The target is a BFN domain-containing protein from Thermodesulfobacteriota.

Target sequence: MVKVEIFGLALDEHSKSPILVLKDESGRALPIWIGAMEAMAISTAINEVPFPRPMTHDLLVNTISSLGGSVTRVEVTDIENGTFFAELVVAMPDETRRIDSRPSDAIAVAVRAECPIFVGEAVLEEAGAFMHQESVEVIKTENSEKWMEELEKLSEDDTKYKM

Starting minibinder: GPSTRRIITALIIMLQVLDELGITDEKGESAKEIKDEIKDLIEAIKSGDVDEEEARTRFIEVFQEVFRVLQ

Backbone model:
């Protein structure tokens, strides 16, 4: 397992699908295509957007805590046929439990629980790419040119007029 | 900066969410008005017409409005 940080969210220009980008210390980036609603859930937590009622992922974390558990980490454990798998790792008083999750939900939980995120080495080897400090460079994935363009557009929007 | 980049990224994702709702005719009309507001906010942030604290305040308001439309 390799520790990663959330590099950011981007938009795939062709499919209009958001891309969650995770990055390890060595500069390997893992792109995960997610839905727009899932991207909003992650963005809500990253940007600390308040709501008068807990959102679903806030409720999930609060429920685990109320039952005496703690989300200690999340893991992106596997990739099969382009589908990523993840787990929540929950410490209970007497045991550790692993709960199957979509990667988008696991990341949304991790930000809210303020717990570390890990990716399996095999997942990074299969779907990861190296990227430079200020750019995303995907070296050998089938969709590398596509999501590179989306991430560069997002970076440019931060520095110039909107497209 | 990085905070500004995150706000603009989130605003662009909100535009994408509202575009997906454009399949619904009545909600699509409401989504257009909110999309215009989002675009105006992006421009105000990029031009420096709003400072970071005001940008965050208006971003939160817009985000909450998008969430209400989605319900």
């Amino acid at each position: 397992m390799v520790k990663v940080e959330i590099f950011g969210l981007a938009l795939d220009e062709h499919s209009k699908s958001p891309i969650l980008v995770l990055k390890d210390e060595s500069g390997r980036a893992l792109p995960i295509w997610i839905g727009a609603m899932e991207a909003m859930a992650i963005s809500t937590a990253i940007n600390e957007v308040p709501f008068p009622r807990p959102m679903t992922h806030d409720l999930l974390v609060n429920t685990i805590s109320s039952l005496g558990g703690s989300v200690t980490r999340v893991e992106v454990t596997d990739i099969e046929n382009g589908t990523f798998f993840a787990e929540l790792v929950v410490a209970m008083p007497d045991e550790t439990r692993r709960i199957d999750s979509r990667p988008s939900d696991a990341i949304a939980v991790a930000v809210r629980a303020e717990c570390p995120i890990f990716v399996g080495e095999a997942v990074l080897e299969e779907a990861g790419a190296f990227m430079h400090q200020e750019s995303v460079e995907v070296i050998k994935t089938e969709n590398s040119e596509k999501w590179m363009e989306e991430l560069e557009k997002l970076s440019e929007d931060d520095t110039k007029y909107k497209m | 900066g990085p905070s500004t980049r995150r706000i603009i990224t989130a605003l662009i994702i909100m535009l994408q969410v509202l575009d997906e709702l454009g399949i619904t005719d009545e909600k699509g009309e409401s989504a257009k008005e909110i999309k215009d507001e989002i675009k105006d906010l992006i421009e105000a942030i990029k031009s420096g017409d709003v400072d970071e604290e005001e940008a965050r305040t208006r971003f939160i308001e817009v985000f909450q409005e998008v969430f209400r439309v989605l319900q």

All structures and binding effects here are computed, not measured, and would need confirming by experiment.

Is Ala10Asp worth making in the binder's first helix, where the alanine only grazes target Ser43 and Asn47? Probably, yes: a gain in binding is predicted. The aspartate hydrogen-bonds to both, which likely suits this polar spot better than a methyl group. The pose also shifts, bringing binder Ile13 against target Pro18 and costing binder Arg56 a backbone hydrogen bond. This mutant becomes the template.

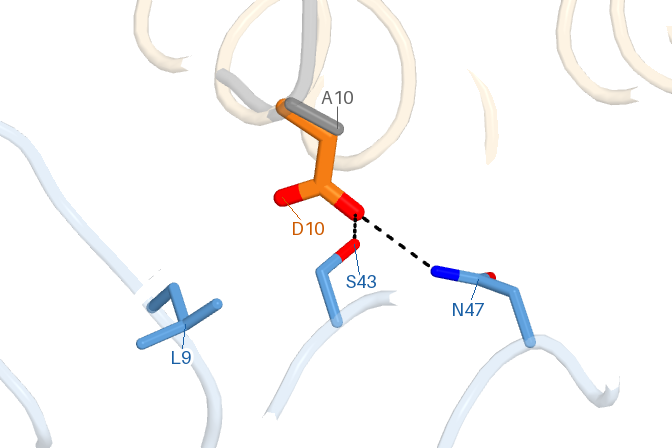
Ala10Asp near target Leu9, Ser43 and Asn47, with the old side chain gray, the new one orange and target residues blue. In every panel, a dashed line is a polar contact in that particular model; the text goes by what most predictions agree on, which may be fewer bonds.

Is Arg6Tyr + Phe63Leu a favourable change? Arg6 brushes target Phe7, while Phe63, in the third helix, rests on target Met40, Ser43, Thr44 and Val49. No, it is predicted to be unfavourable, so the template stays. The pose shifts, Tyr6 finds no steady partner, and Leu63 keeps only Thr44 and Val49. Either mutation could be responsible.

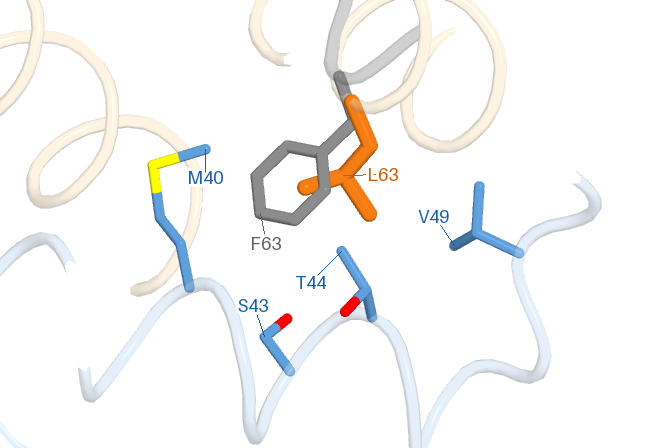
Phe63Leu beside target Met40, Ser43, Thr44 and Val49.

Does Pro2His, at a loop position with no steady target contact, push affinity up or down? Neither direction, the prediction suggests. Histidine finds no lasting partner either, and we keep the proline.

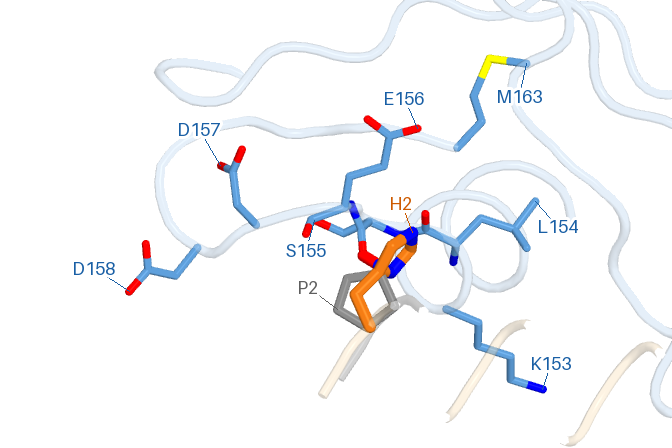
Pro2His with target residues Lys153 to Asp158 and Met163.

Does Thr9Ser + Glu20Gln improve recognition? In the first helix, Thr9 lies against target Ala10 and Leu11, and Glu20 skims target Ala36. No, predicted recognition worsens, and the pair is dropped. The new residues hydrogen-bond to the target backbone at Leu9 and Lys16, respectively. But the pose shifts, binder Gln16 loses its own backbone bond, and binder Ile13 leaves target Ala36 and Ala39. The new bonds may not repay those losses.

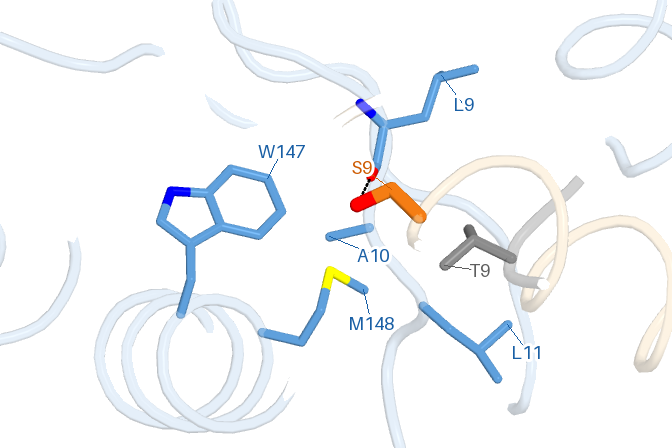
Thr9Ser near target Leu9, Ala10 and Leu11.

Is Phe67Tyr worth synthesizing for tighter binding, given that this third-helix ring sits on target Phe51 and Met55? Likely so: modelled binding improves, making this the template. Tyrosine keeps both contacts, and binder Val66 and Leu70 now settle onto target Met40. The hydroxyl shows no hydrogen bond to the target, so the benefit may come from snugger packing nearby.

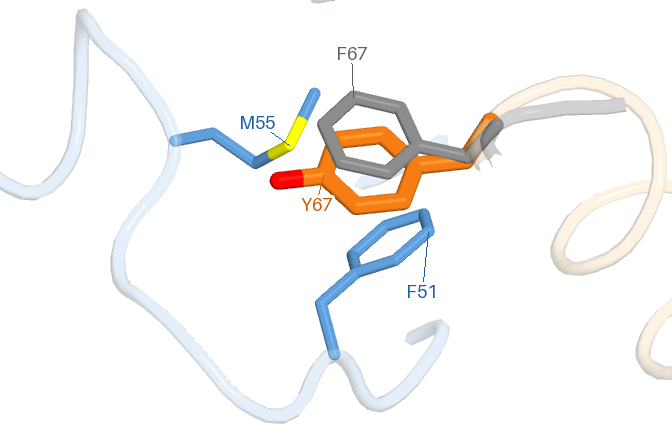
Phe67Tyr against target Phe51 and Met55.

What about Pro2Arg + Thr9Val, when Pro2 has no steady partner and Thr9 touches target Ala10? No change in binding is expected, and neither is kept. Arg2 reaches target Ser155 and Glu156, Val9 adds target Leu9 and Leu11, and binder Arg5 bonds to the backbone of target Lys153. Extra contacts evidently need not add up to a benefit.

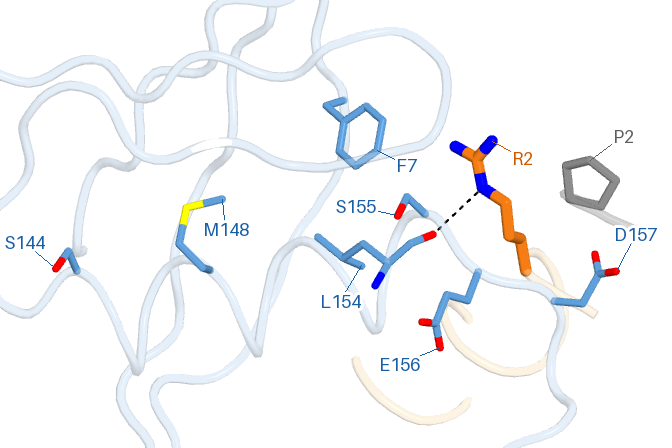
Pro2Arg with target Leu154, Ser155, Glu156 and Asp157.

Would Glu20Ala + Tyr67Lys be favourable? Glu20 lightly touches target Ala36 and Met37, while Tyr67 covers target Phe51 and Met55. No, it is predicted to be strongly unfavourable and is discarded. No reliable bound pose emerges. Replacing an aromatic ring with a charge on a greasy patch is a plausible cause, though the two mutations cannot be separated.

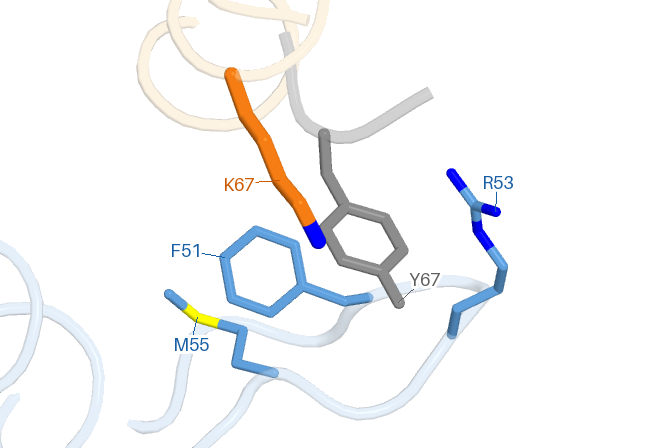
Tyr67Lys with target Phe51, Arg53 and Met55.

Which way does Glu61Ala move affinity, at a third-helix position that makes no lasting target contact? Neither way, by the computation. Alanine also stays clear of the target, and the template is unchanged.

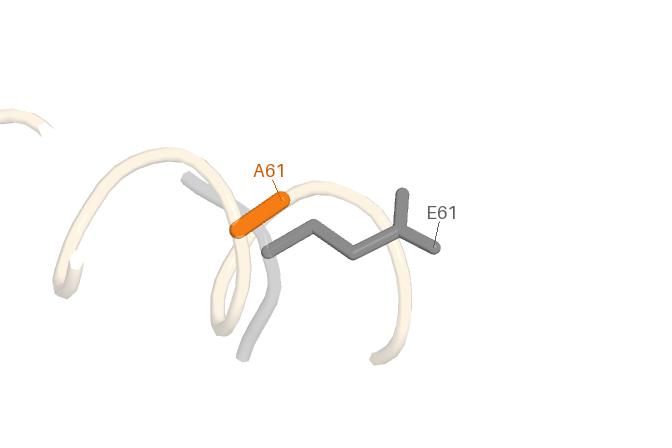
Glu61Ala, with no target residue close enough to draw.

Does Thr9Val alone improve recognition where the threonine meets target Ala10? No, recognition is predicted to be unaffected, so Thr9 stays. The similarly shaped valine makes the same contact, suggesting that the hydroxyl matters little.

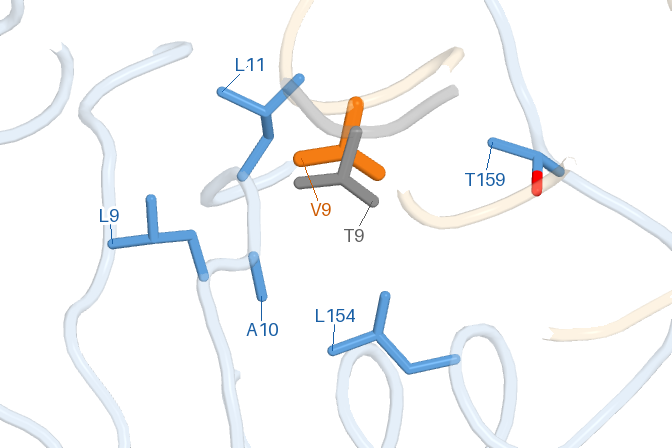
Thr9Val near target Leu9, Ala10 and Leu11.

Is Ile8Val + Thr9Ile worth synthesizing? Ile8 has no steady target partner, and Thr9 still leans on target Ala10. Probably not, as computed binding looks unchanged, and we leave both out. Val8 remains uninvolved, while Ile9 spreads across target Leu9, Ala10 and Leu11. This strand seems to accept extra bulk without rewarding it.

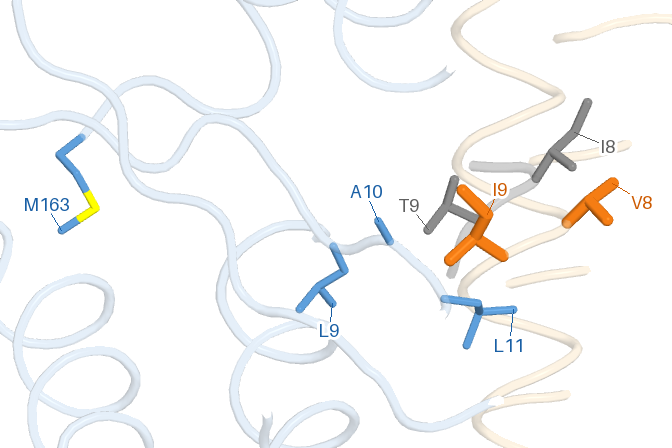
Ile8Val and Thr9Ile near target Leu9, Ala10 and Leu11.

Would Phe59Tyr + Leu70His pay off? These third-helix residues rest on target Asn47 and Met40, respectively. Probably not: binding is predicted to fall, and the template stands. Tyr59 adds hydrogen bonds to target Ser43 and Asn47, but His70 loses Met40 and only grazes target Met37. A polar ring may suit those methionines poorly, though neither mutation is tested alone.

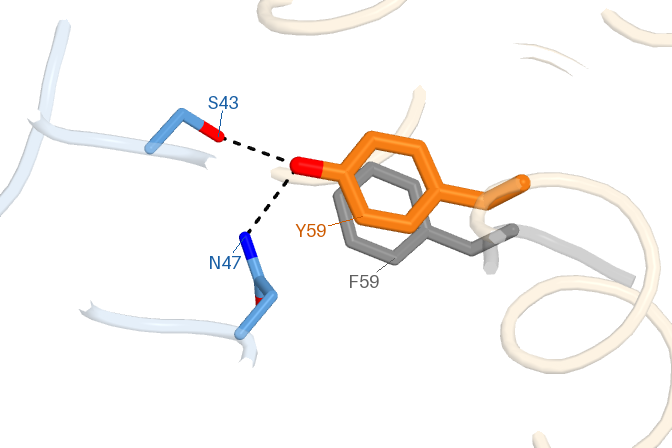
Phe59Tyr beside target Ser43 and Asn47.

Is Ile12Gln favourable, where the first-helix isoleucine presses on target Leu11? It comes out neutral in the prediction and is not adopted. Glutamine hardly reaches Leu11, while binder Gln16 trades its backbone hydrogen bond for contact with target Ala36. Position 12 apparently need not be hydrophobic.

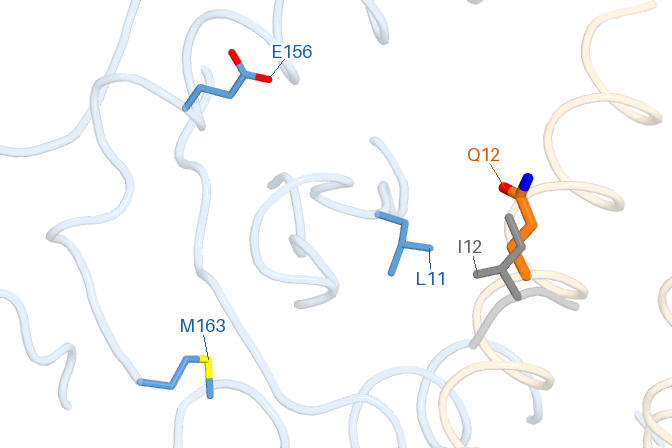
Ile12Gln with target Leu11, Glu156 and Met163.

Does Ile13Ala push affinity up or down? This first-helix isoleucine nestles among target Leu9, Pro18, Ala36 and Ala39. Sharply down, says the prediction, so Ile13 stays. The model can no longer place the binder with confidence. Alanine is probably too small to fill this hydrophobic pocket, and the single mutation marks Ile13 as an anchor.

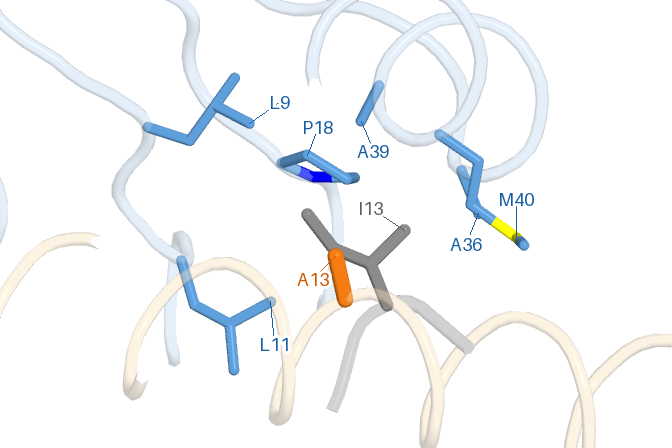
Ile13Ala among target Leu9, Pro18, Ala36 and Ala39.

Does Ile42Gln, at a second-helix site with no steady target contact, improve recognition? No, modelled recognition worsens, and we keep isoleucine. Glutamine has no target partner either, so the contacts offer no explanation. Ile42 may help hold the binder's own helices together.

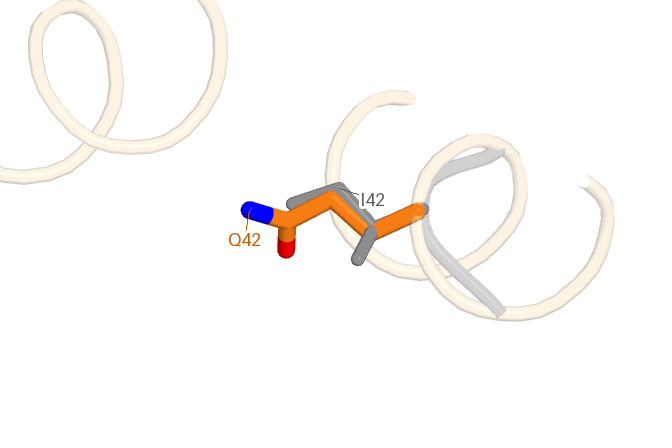
Ile42Gln, with no target residue near enough to show.

Is Ile12Lys + Gln16Ile worth making for tighter binding? Ile12 sits on target Leu11, and Gln16, a helical turn along, hydrogen-bonds to the backbone of target Lys16. Likely yes: predicted binding improves, and this becomes the template. Lys12 keeps Leu11 and adds a salt bridge to target Glu13. Ile16 lies against target Leu11, Lys16 and Ala36, though binder Leu70 slips off target Met40. Charge pairing and hydrophobic packing could both contribute.

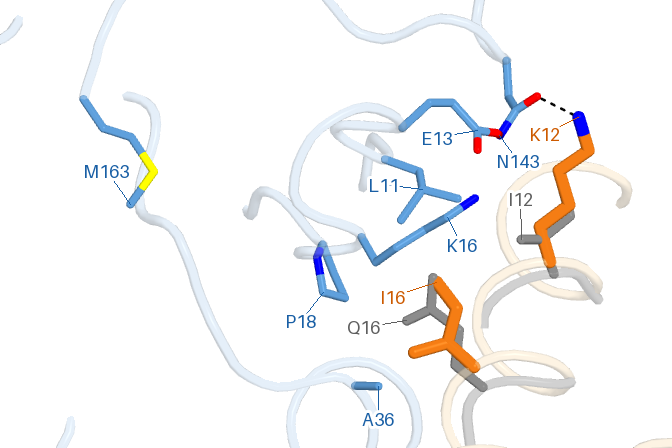
Ile12Lys and Gln16Ile near target Leu11, Glu13, Lys16 and Ala36.

Is Gln64Phe worth a try? This third-helix glutamine touches target Phe51 and hydrogen-bonds to the backbone of target Pro50. Probably not: a steep fall in binding is predicted, so Gln64 stays. The ring contacts target Val49, Pro50 and Phe51 but cannot make the hydrogen bond, which likely helps position the helix. Binder Phe63 also loses target Ser43, and new contacts between the binder's N-terminus and target Glu156 and Asp157 do not compensate.

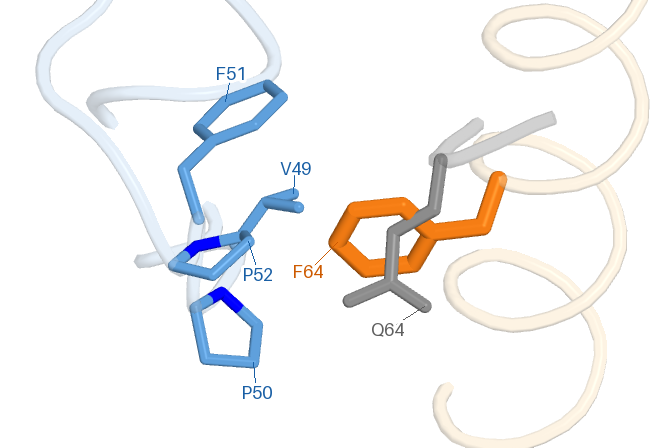
Gln64Phe beside target Val49, Pro50 and Phe51.

Is Ile16Gln + Arg56His a favourable change? Ile16 contacts target Leu11, Lys16 and Ala36, while Arg56, in the third helix, now has no steady partner. No, the prediction is unfavourable, and the template holds. Binder Gln16 and Lys12 both lose target Leu11, and His56 makes no lasting contact. This hints that hydrophobic packing at 16 matters, although His56 may share the blame.

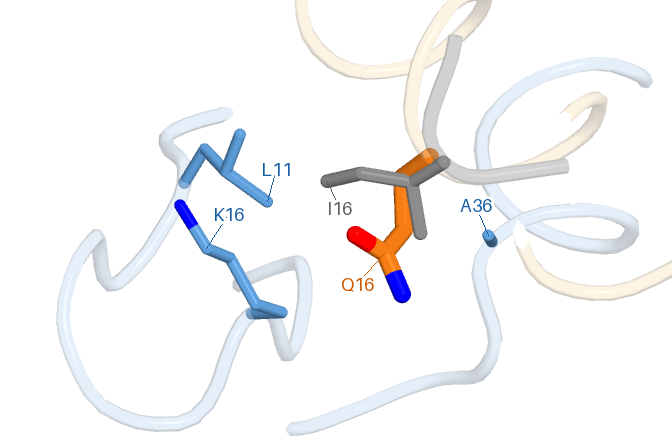
Ile16Gln near target Leu11, Lys16 and Ala36.

Where does Met14Glu + Ile60Leu take affinity? Met14, in the first helix, rests on target Met40, and Ile60, in the third, on target Val49. Far down, according to the prediction, so both are dropped. Glu14 has no steady target contact, and Leu60 only skims target Asn47 and Val49. Two hydrophobic contacts fade together, and a charge near Met40 may add to the cost.

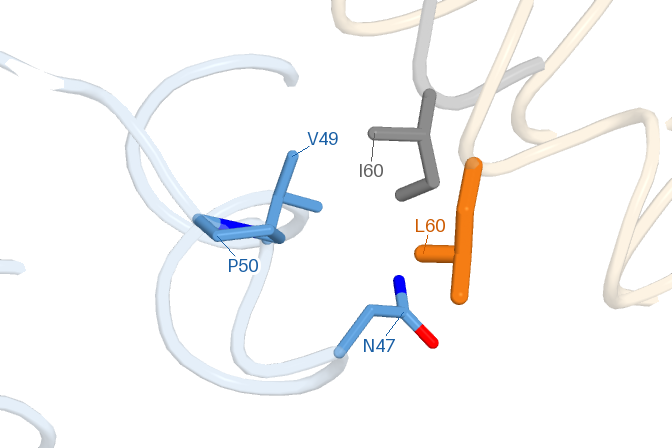
Ile60Leu near target Asn47, Val49 and Pro50.

Does Arg6Gln + Phe63Leu improve recognition? Arg6 now hydrogen-bonds to the backbone of target Phe7, and Phe63 lies on target Met40, Ser43, Thr44 and Val49. Yes, predicted recognition improves, and both are kept. Gln6 bonds to the backbone of target Leu9, while Leu63 retains Thr44 and Val49. Binder Leu70 regains target Met40 and binder Arg5 meets target Glu145, though binder Asp10 loses its bond to target Asn47. Phe63Leu fared worse alongside Arg6Tyr, so the difference may lie in position 6 or in the mutations adopted since.

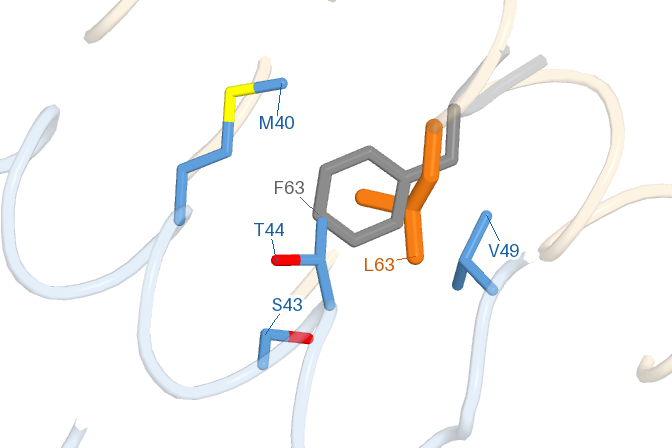
Phe63Leu with target Met40, Ser43, Thr44 and Val49.

That mutant is the best overall, with a confidently modelled interface and predicted binding far better than the start. It carries Arg6Gln + Ala10Asp + Ile12Lys + Gln16Ile + Phe63Leu + Phe67Tyr.

Final minibinder: GPSTRQIITDLKIMLIVLDELGITDEKGESAKEIKDEIKDLIEAIKSGDVDEEEARTRFIEVLQEVYRVLQ

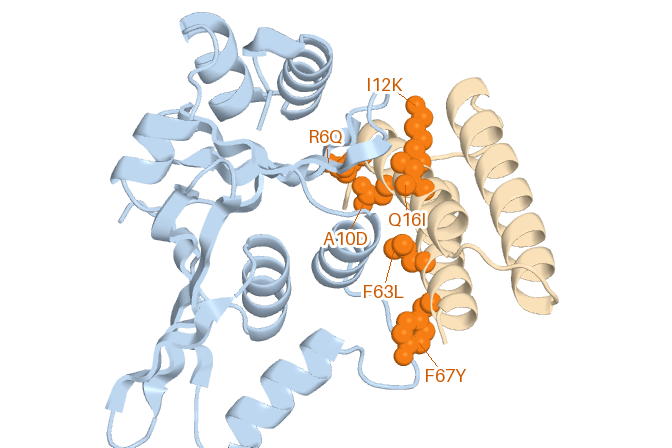
The final complex, with the target pale blue, the binder pale orange and side chains that differ from the start as orange spheres.

For this target, the predictions favor hydrophobic packing from the binder's first and third helices. Ile13 fills the pocket formed by target Leu9, Pro18, Ala36 and Ala39, with Ile16 alongside. Binder Met14, Val17, Val66 and Leu70 gather around target Met40, Ile60 and Leu63 cover target Val49, and Tyr67 suits target Phe51 and Met55.

They also favor polar side chains with well-placed partners: Asp10 for target Ser43 and Gln64 for the backbone of target Pro50. Lys12 for target Glu13 and Gln6 for the backbone of target Leu9 look useful too, though each arrived with another mutation.

Binder positions 2, 8 and 61 appear tolerant, and larger or greasier residues at 9 bring no predicted gain. The predictions argue against shrinking Ile13 to alanine, trading Gln64 for phenylalanine or making Ile42 polar. Less certainly, since those mutations came in pairs, they warn against charged or polar replacements for Met14, Ile16 and Leu70, or a lysine in place of Tyr67.